# Interface mutations in a minibinder against the methyltransferase RlmH

Target, the 23S rRNA (pseudouridine(1915)-N(3))-methyltransferase RlmH from Clostridiaceae: MIKILIYEASHHKDPFTKRALAEYSKRLSRIASIRYKKLDNAPNGAIYFCSGGTPLTSPQLATRFAAQLQVGNELHLVLDSPKSDVSETIQLVSLPLTGGTESVLLLEQVYRTFKINHGEPYHK

Starting minibinder, 94 residues: HDEEFRQRFRAIRKIFRGLRKYARRLRNARRSGGEGGEEAKKLYEQYEILKRIAKFLIWLFLEEAEEENKKDGDKSRENRREIFRLIFRLLFEN

A model of the two together, with the target as the first chain:
């Protein structure tokens, strides 16, 4: 089982967004544990996402995640960091979304990339 | 309607607005020569993700309405009507 750490700013998530994240965490519970951290705690080598970043296909993103998982069983994913000098920033969508909604999108991408990278349980 | 209900629609409305934007961009990319290419693939992937999230959020909203129906049928019925109104406006009042 892998560990996914999501580093994000704002904690003013409405109850519906919080429930959406909880439901998506349940969908992923067979493959990963999900943890939320404050942006200040993001480690070196974390993968950064913002609306101005580089768009990738799902297979390209899956390759990027697999590379980090080869180092350990943890994904460190940063949403909308104010740091402008991070050179490897990936676009999830070109639209500015609230942090909670971006987290739901991120979890969907994790799910899709696991299906691409994973063996027999996800041959659908 | 109460403030909690309005907050629930905010995320859905943003996603639907984004879906219309992506659909337009995809139509334009296909008309411009059908070269498709890497950019069109990336746009399509993002569009599919947004669609899936929209369906998920609608499903969750309906699940909340059903849970409230078990506690308070009048409130659940009102919530379902508001969801239907919002979906209708987003789909048919382009």

The binder's second helix lies across a hydrophobic surface that includes target Phe16, Ala20, Tyr24, Val104 and Leu105, bordered by the charged target residues Arg19, Glu108 and Arg112. Its first helix reaches target Phe16 and the target loop around Ser94 and Leu95.

All structures and outcomes are computed predictions, with no experimental confirmation. Each variant is built on the running best, and its mutations carry forward only if it improves on that design.

## 1. Glu38Ala/Gln46Lys

In the second helix, Glu38 hydrogen-bonds to target Gln60, while Gln46 bonds to target Gln91 and touches Val93. As a result of the pair, predicted affinity falls sharply. No reliable bound arrangement emerges. Lost hydrogen bonds may contribute, but the two effects cannot be separated.

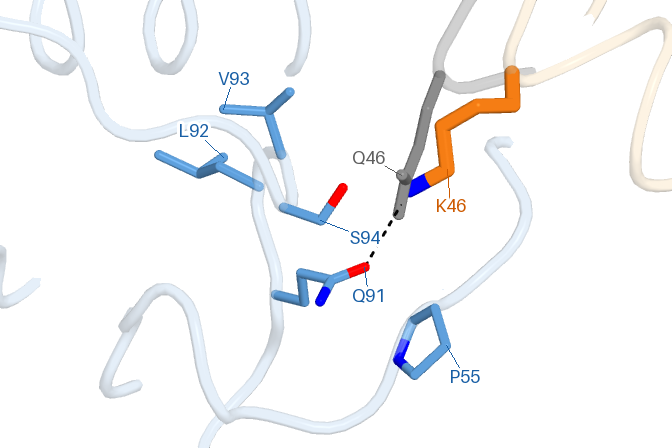
Gln46Lys near target Gln91 and Val93, with the old side chain gray, the new one orange and target residues blue. Dashes in these pictures mark polar contacts in a single prediction; the discussion ignores those that don't recur across predictions.

## 2. Lys14Asn/Glu45Asp

Lys14, in the first helix, grazes target Thr98; Glu45, in the second, touches target Thr57 and hydrogen-bonds to Ser58. The predicted consequence is improved binding, and both mutations carry forward. Asn14 bonds to the backbone of target Pro96 and touches Leu97, while Asp45 bonds to the backbone of target Ser58. Shorter polar side chains may suit these nearby main-chain groups.

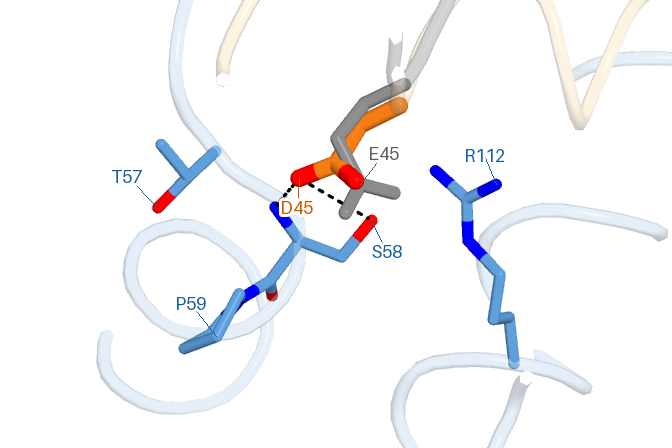
Glu45Asp beside target Thr57, Ser58 and Arg112.

## 3. Asp45Pro/Phe56Tyr/Leu60Gly

Asp45 engages target Thr57 and Ser58, while Phe56 and Leu60 cover the target helix from Phe16 to Arg27. The binder with these mutations is a far weaker predicted hit than the running best. Its placement becomes uncertain. Proline and glycine both tend to destabilize helices, so the main binding helix may suffer.

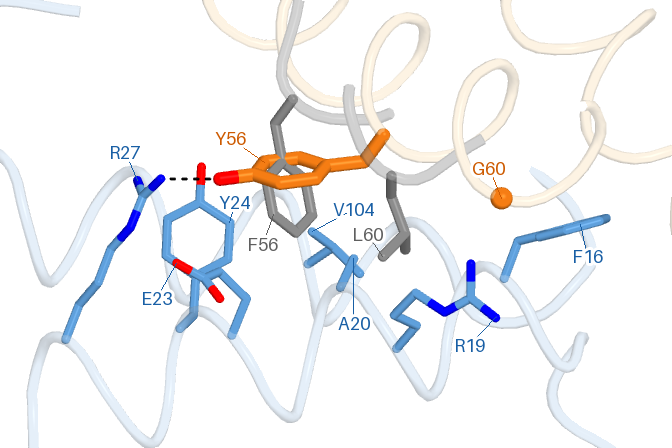
Phe56Tyr/Leu60Gly facing target Phe16, Ala20 and Tyr24.

## 4. Ile53Gln

Ile53 sits mid-interface against target Tyr24, Val104, Leu105 and Glu108. For glutamine here, the computed verdict is strongly unfavorable. No dependable complex is obtained, probably because a polar amide gives up water in a largely hydrophobic site without finding good replacement partners.

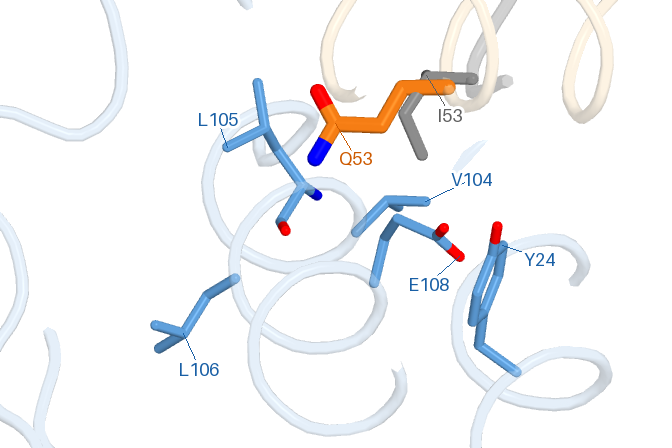
Ile53Gln, laid onto the earlier design's pose, near target Tyr24, Val104 and Leu105.

## 5. Arg10Asn/Ile49Tyr/Phe61Gln

Ile49 rests against target Leu105, Glu108, Gln109 and Arg112; Arg10 and Phe61 only brush target Thr98 and Phe16, respectively. Once all three change, the binder is expected to bind far more loosely. Its position is unresolved. Crowding by the larger Tyr49 is plausible, though not tested alone.

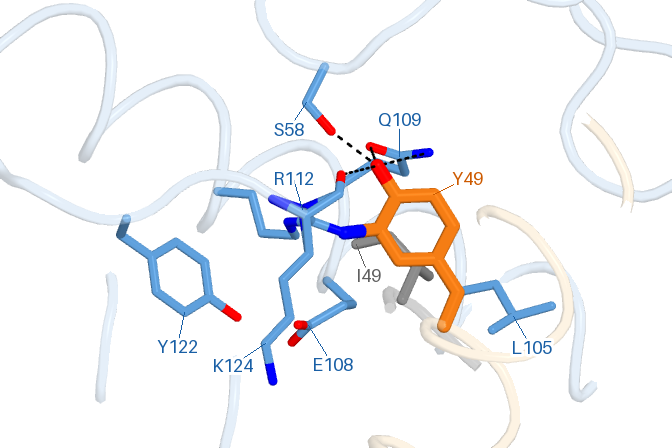
Ile49Tyr among target Leu105, Glu108, Gln109 and Arg112.

## 6. Gln46Lys/Ile53Val

Gln46 hydrogen-bonds to target Gln91, and Ile53 occupies the patch around target Val104 and Leu105. As a result of these mutations, predicted affinity increases, and both are kept.

Lys46 bonds to target Gln109 and the backbones of target Leu56 and Leu92, and binder Asp45 gains a salt bridge to target Arg112. Val53 loses target Tyr24 but, unlike glutamine, keeps the position hydrophobic. Lysine's amine likely suits the clustered carbonyl oxygens. Since variant 1 also contains Lys46, that loss may reflect Glu38Ala or the different surrounding sequence.

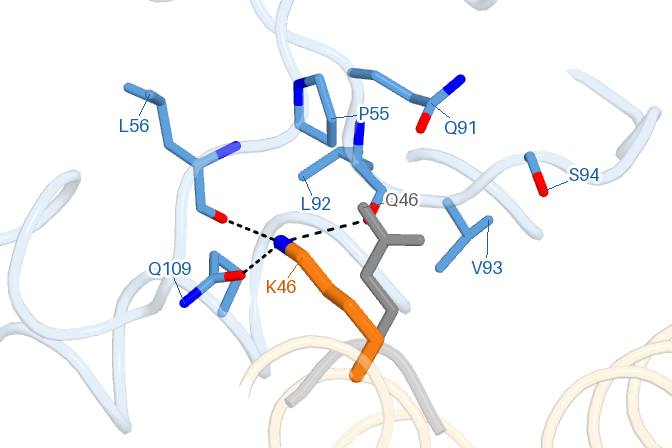
Gln46Lys with target Leu56, Leu92 and Gln109.

## 7. Lys46Tyr/Phe56Trp

Lys46 bonds to target Leu56, Leu92 and Gln109, while Phe56 contacts target Ala20, Glu23, Tyr24, Arg27 and Val104. The modelled consequence is much worse binding. Tyr46 bonds to the target backbone at Leu56 and Gln91 but loses Leu92 and Gln109; Trp56 loses target Ala20 and Val104. Either bulky ring may fit its site poorly.

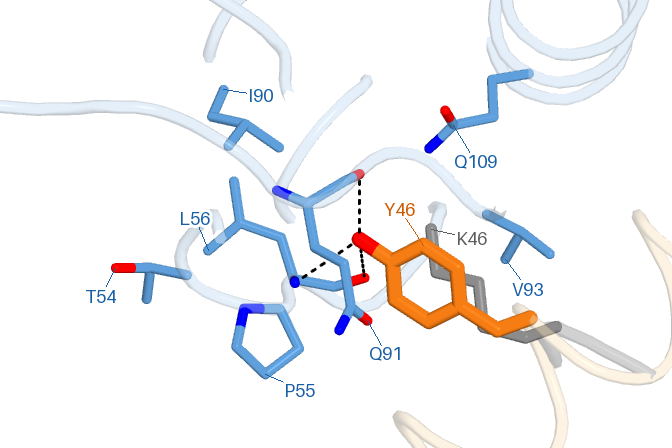
Lys46Tyr near target Leu56, Gln91 and Gln109.

## 8. Gly18Val

Gly18, in the first helix, makes only marginal contact with target Leu95. The binder with valine here is a stronger predicted hit than the running best and replaces it. Val18 nestles against target Leu95 and Leu97, and binder Asn14 gains a backbone bond to target Thr98. The added side chain probably fills a gap beside the hydrophobic loop.

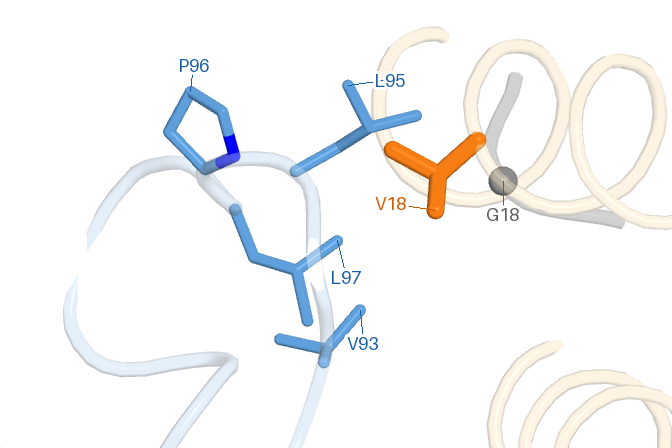
Gly18Val opposite target Leu95, Pro96 and Leu97.

## 9. Arg8Asn/Ile49Tyr/Leu50Tyr

Arg8 touches target Phe16, Ile49 meets target Glu108 and Arg112, and Leu50 lies on target Leu105. Looking at this combination, the predicted verdict is strongly unfavorable. No trustworthy binding mode is found. Both variants containing Tyr49 fare badly, suggesting limited room, although Tyr50 or Asn8 could also be responsible here.

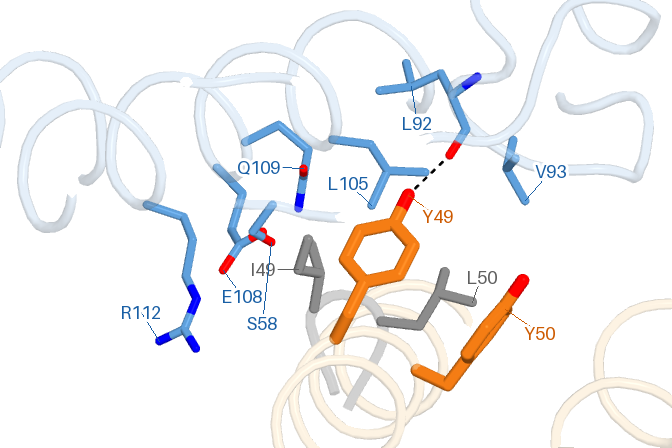
Ile49Tyr/Leu50Tyr near target Val93, Leu105 and Arg112.

## 10. Asn14Ser/Phe56Leu

Asn14 contacts target Leu97 and Thr98, and Phe56 lies across the target helix around Tyr24. With both replaced, the binder is predicted to bind about as before. Ser14 hydrogen-bonds to target Thr98; Leu56 retains target Ala20, Glu23 and Tyr24 but loses Arg27 and Val104. Each smaller residue seems to preserve the essential role.

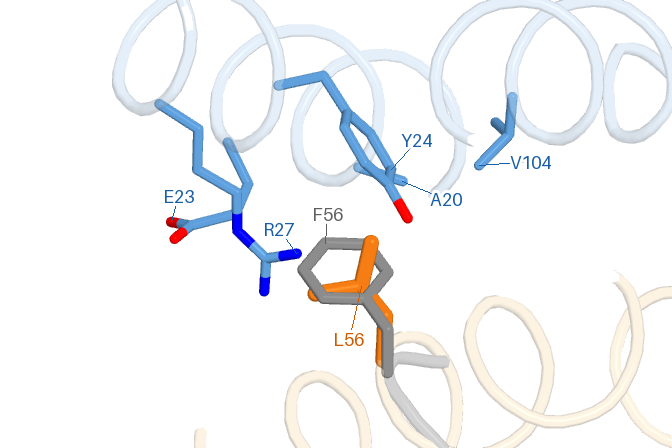
Phe56Leu against target Ala20, Glu23 and Tyr24.

## 11. Arg25Lys/Gly73Pro

Arg25 hydrogen-bonds to target Ser94, whereas Gly73, in the third helix, has no persistent target contact. After these mutations, computed affinity holds. Lys25 keeps the bond and Pro73 stays off the interface, which may explain why proline is tolerated here.

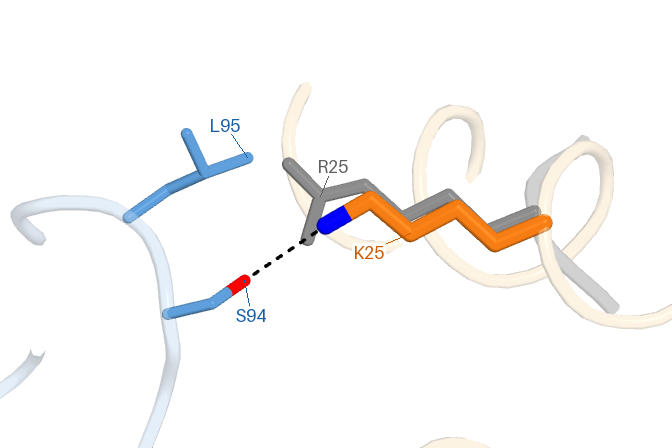
Arg25Lys beside target Ser94 and Leu95.

## 12. Arg8Lys/Phe56Leu

Arg8 leans on target Phe16, and Phe56 spans the site from target Ala20 to Arg27. The predicted consequence is essentially unchanged binding. Lys8 still touches target Phe16, and Leu56 repeats its contacts from variant 10, suggesting that this position does not require an aromatic ring.

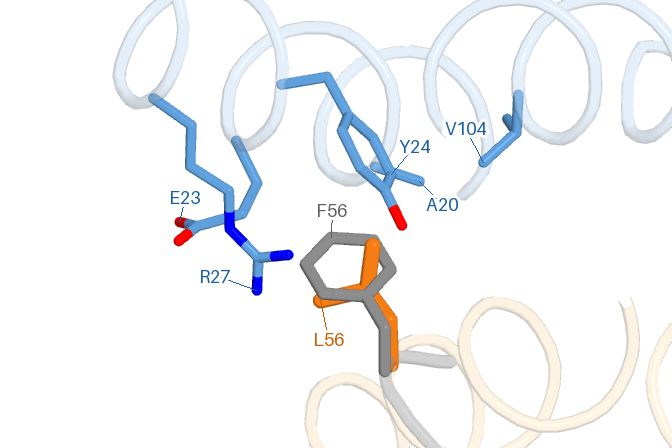
Phe56Leu with target Ala20, Tyr24, Arg27 and Val104.

## 13. Ala11Ser/Lys46Phe

Ala11 lightly contacts target Thr98 and Thr101; Lys46 bonds to target Leu92 and Gln109. The binder with this pair is a weaker predicted hit than the running best. Ser11 touches target Phe16, and Phe46 meets target Leu92, Val93 and Leu105. The hydrophobic contact apparently fails to repay lysine's lost hydrogen bonds, though Ser11 may contribute.

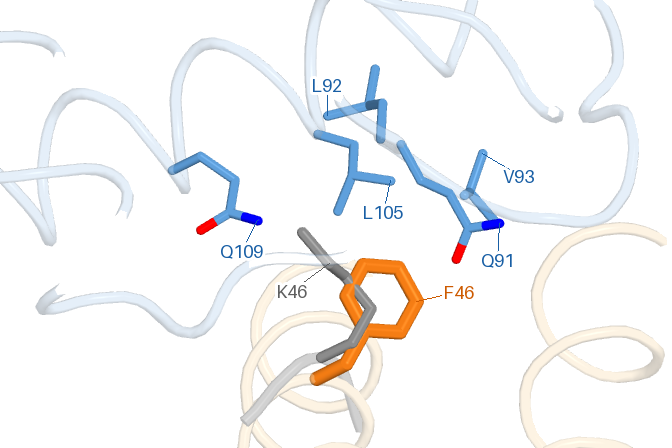
Lys46Phe among target Leu92, Val93, Leu105 and Gln109.

## 14. Arg25Trp/Lys46Arg/Glu67Asp

Arg25 bonds to target Ser94, Lys46 bonds to target Leu92 and Gln109, and Glu67 pairs with target Arg19. For this set, the computed verdict is neutral. Arg46 preserves lysine's bonds, Trp25 trades its bond for contact with target Leu95, and Asp67 loses the salt bridge. Those outer polar contacts may be dispensable or offset by new packing.

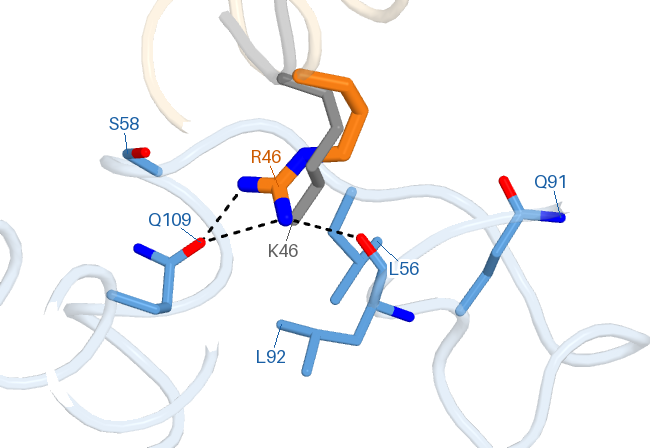
Lys46Arg near target Leu92 and Gln109.

## 15. Phe56Ile/Leu57Lys

Phe56 covers target Ala20 and Tyr24, among others, and Leu57 touches target Phe16. Once both change, the binder is predicted to bind much more loosely. It cannot be placed with confidence. Burying lysine's charge is a likely cause, although the branched Ile56 may also fit poorly.

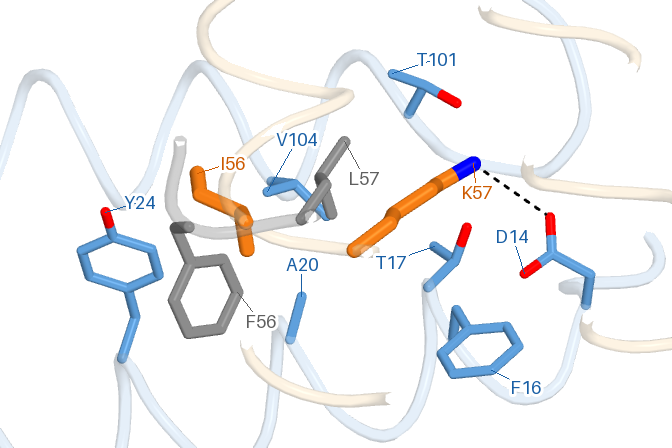
Phe56Ile/Leu57Lys facing target Phe16, Ala20, Tyr24 and Val104.

## 16. Ala11Arg/Arg52Gln

Ala11 skims target Thr98 and Thr101, while Arg52 rests on target Glu108. With these mutations, predicted affinity stays level. Arg11 forms a salt bridge with target Asp14 and Gln52 still meets target Glu108, but binder Asp45 loses its bridge to target Arg112. The gain and loss may cancel.

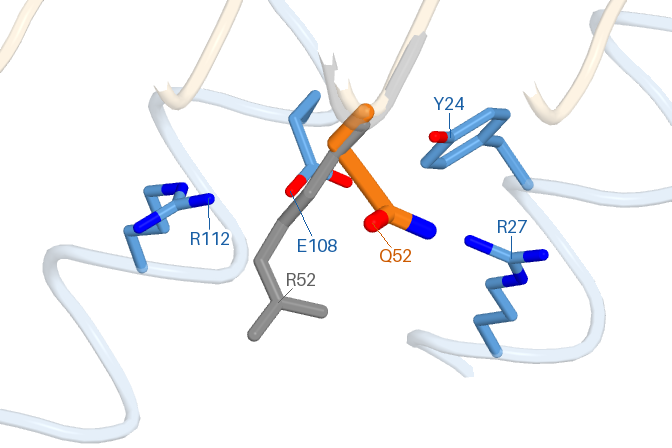
Arg52Gln near target Arg27, Glu108 and Arg112.

## 17. Gln7Val/Lys42Arg/Leu60Ala

Gln7 grazes target Asp14 and Pro15, Lys42 bonds to the backbone of target Pro55, and Leu60 contacts target Phe16, Arg19 and Ala20. The predicted consequence is improved binding, and all three mutations carry forward.

Val7 has no lasting contact, Arg42 lies against target Pro55 and Thr57, and Ala60 retains target Phe16 and Ala20. Binder Ile12, Val53 and Leu57 gain contacts with target Phe16, Val104 and Thr101, respectively. Alanine may let the helix settle closer while, unlike glycine, supporting its fold, but no variant isolates this effect.

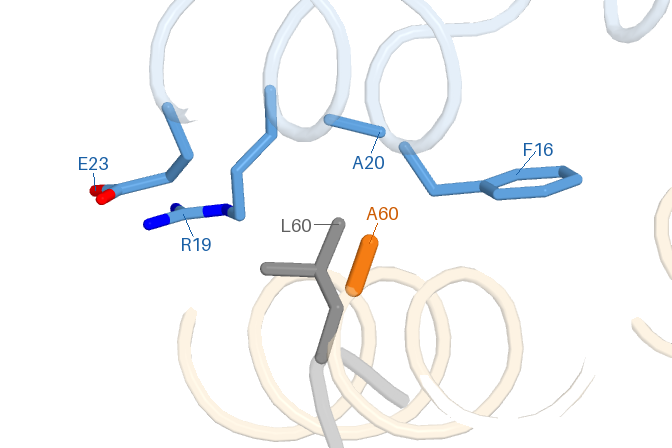
Leu60Ala opposite target Phe16, Arg19 and Ala20.

## 18. Ala11His/Glu48Asp

Ala11 sits loosely by target Phe16, Thr98, Gly99 and Thr101; Glu48 has no consistent target partner. The binder with both mutations is a weaker computed hit than the running best. His11 bonds to target Asp14, Thr17 and Thr98, and Asp48 pairs with target Arg112. However, binder Ile12 and Leu57 lose packing, which may outweigh the polar gains.

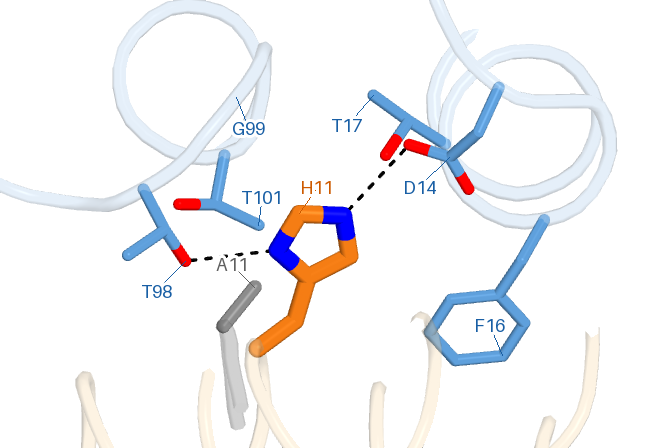
Ala11His among target Asp14, Thr17, Thr98 and Thr101.

## 19. Ala11His/Arg42Leu

Ala11 lies near target Phe16 and Thr98, and Arg42 contacts target Pro55 and Thr57. Looking at this pair, the predicted verdict is unfavorable. His11 bonds to target Asp14 and Thr98, and Leu42 touches target Pro55 through Thr57. Binder Lys46 loses target Leu92, and binder Ile12 again loses target Phe16. That repetition suggests histidine disturbs nearby packing, although it is never tested alone.

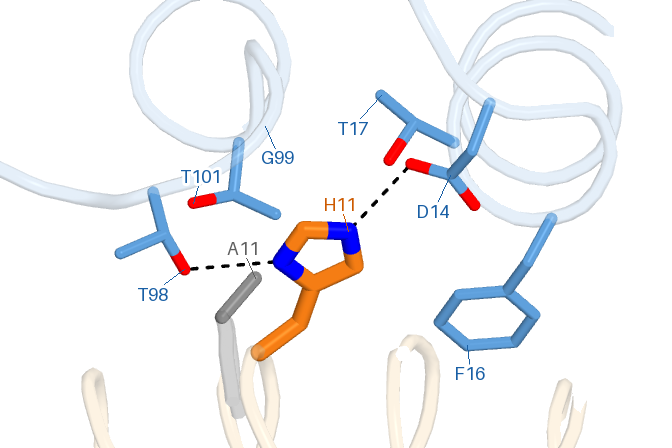
Ala11His beside target Asp14, Phe16 and Thr98.

## The best design and what the target favors

Variant 17 is the overall best, with predicted binding far better than at the start. It carries Gln7Val/Lys14Asn/Gly18Val/Lys42Arg/Glu45Asp/Gln46Lys/Ile53Val/Leu60Ala.

Final sequence: HDEEFRVRFRAIRNIFRVLRKYARRLRNARRSGGEGGEEAKRLYDKYEILKRVAKFLIWAFLEEAEEENKKDGDKSRENRREIFRLIFRLLFEN

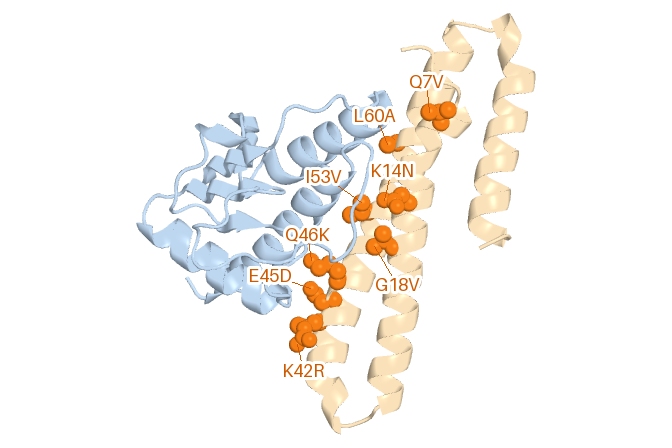
The final complex, with the target pale blue, the binder pale orange and side chains that differ from the start as orange spheres.

The predictions favor a hydrophobic stripe at binder positions 49, 50, 53, 56, 57 and 60, covering target Phe16, Ala20, Tyr24, Val104 and Leu105. Modest sizes suffice: valine at 53, phenylalanine or leucine at 56, and alanine at 60. Valine at binder position 18, against target Leu95 and Leu97, is the only gain traced to a single mutation.

Around this stripe, the predictions favor polar groups that reach the target backbone: asparagine or serine at binder position 14, aspartate at 45, and lysine or arginine at 46. Binder positions 25, 52 and 67 appear more tolerant.

The predictions disfavor glutamine at binder position 53. Combined mutations also argue, less conclusively, against lysine at 57, aromatic rings at 46, 49 and 50, tryptophan at 56, histidine at 11, and proline or glycine in the second helix. Extra hydrogen bonds appear to offer little when they cost central hydrophobic packing.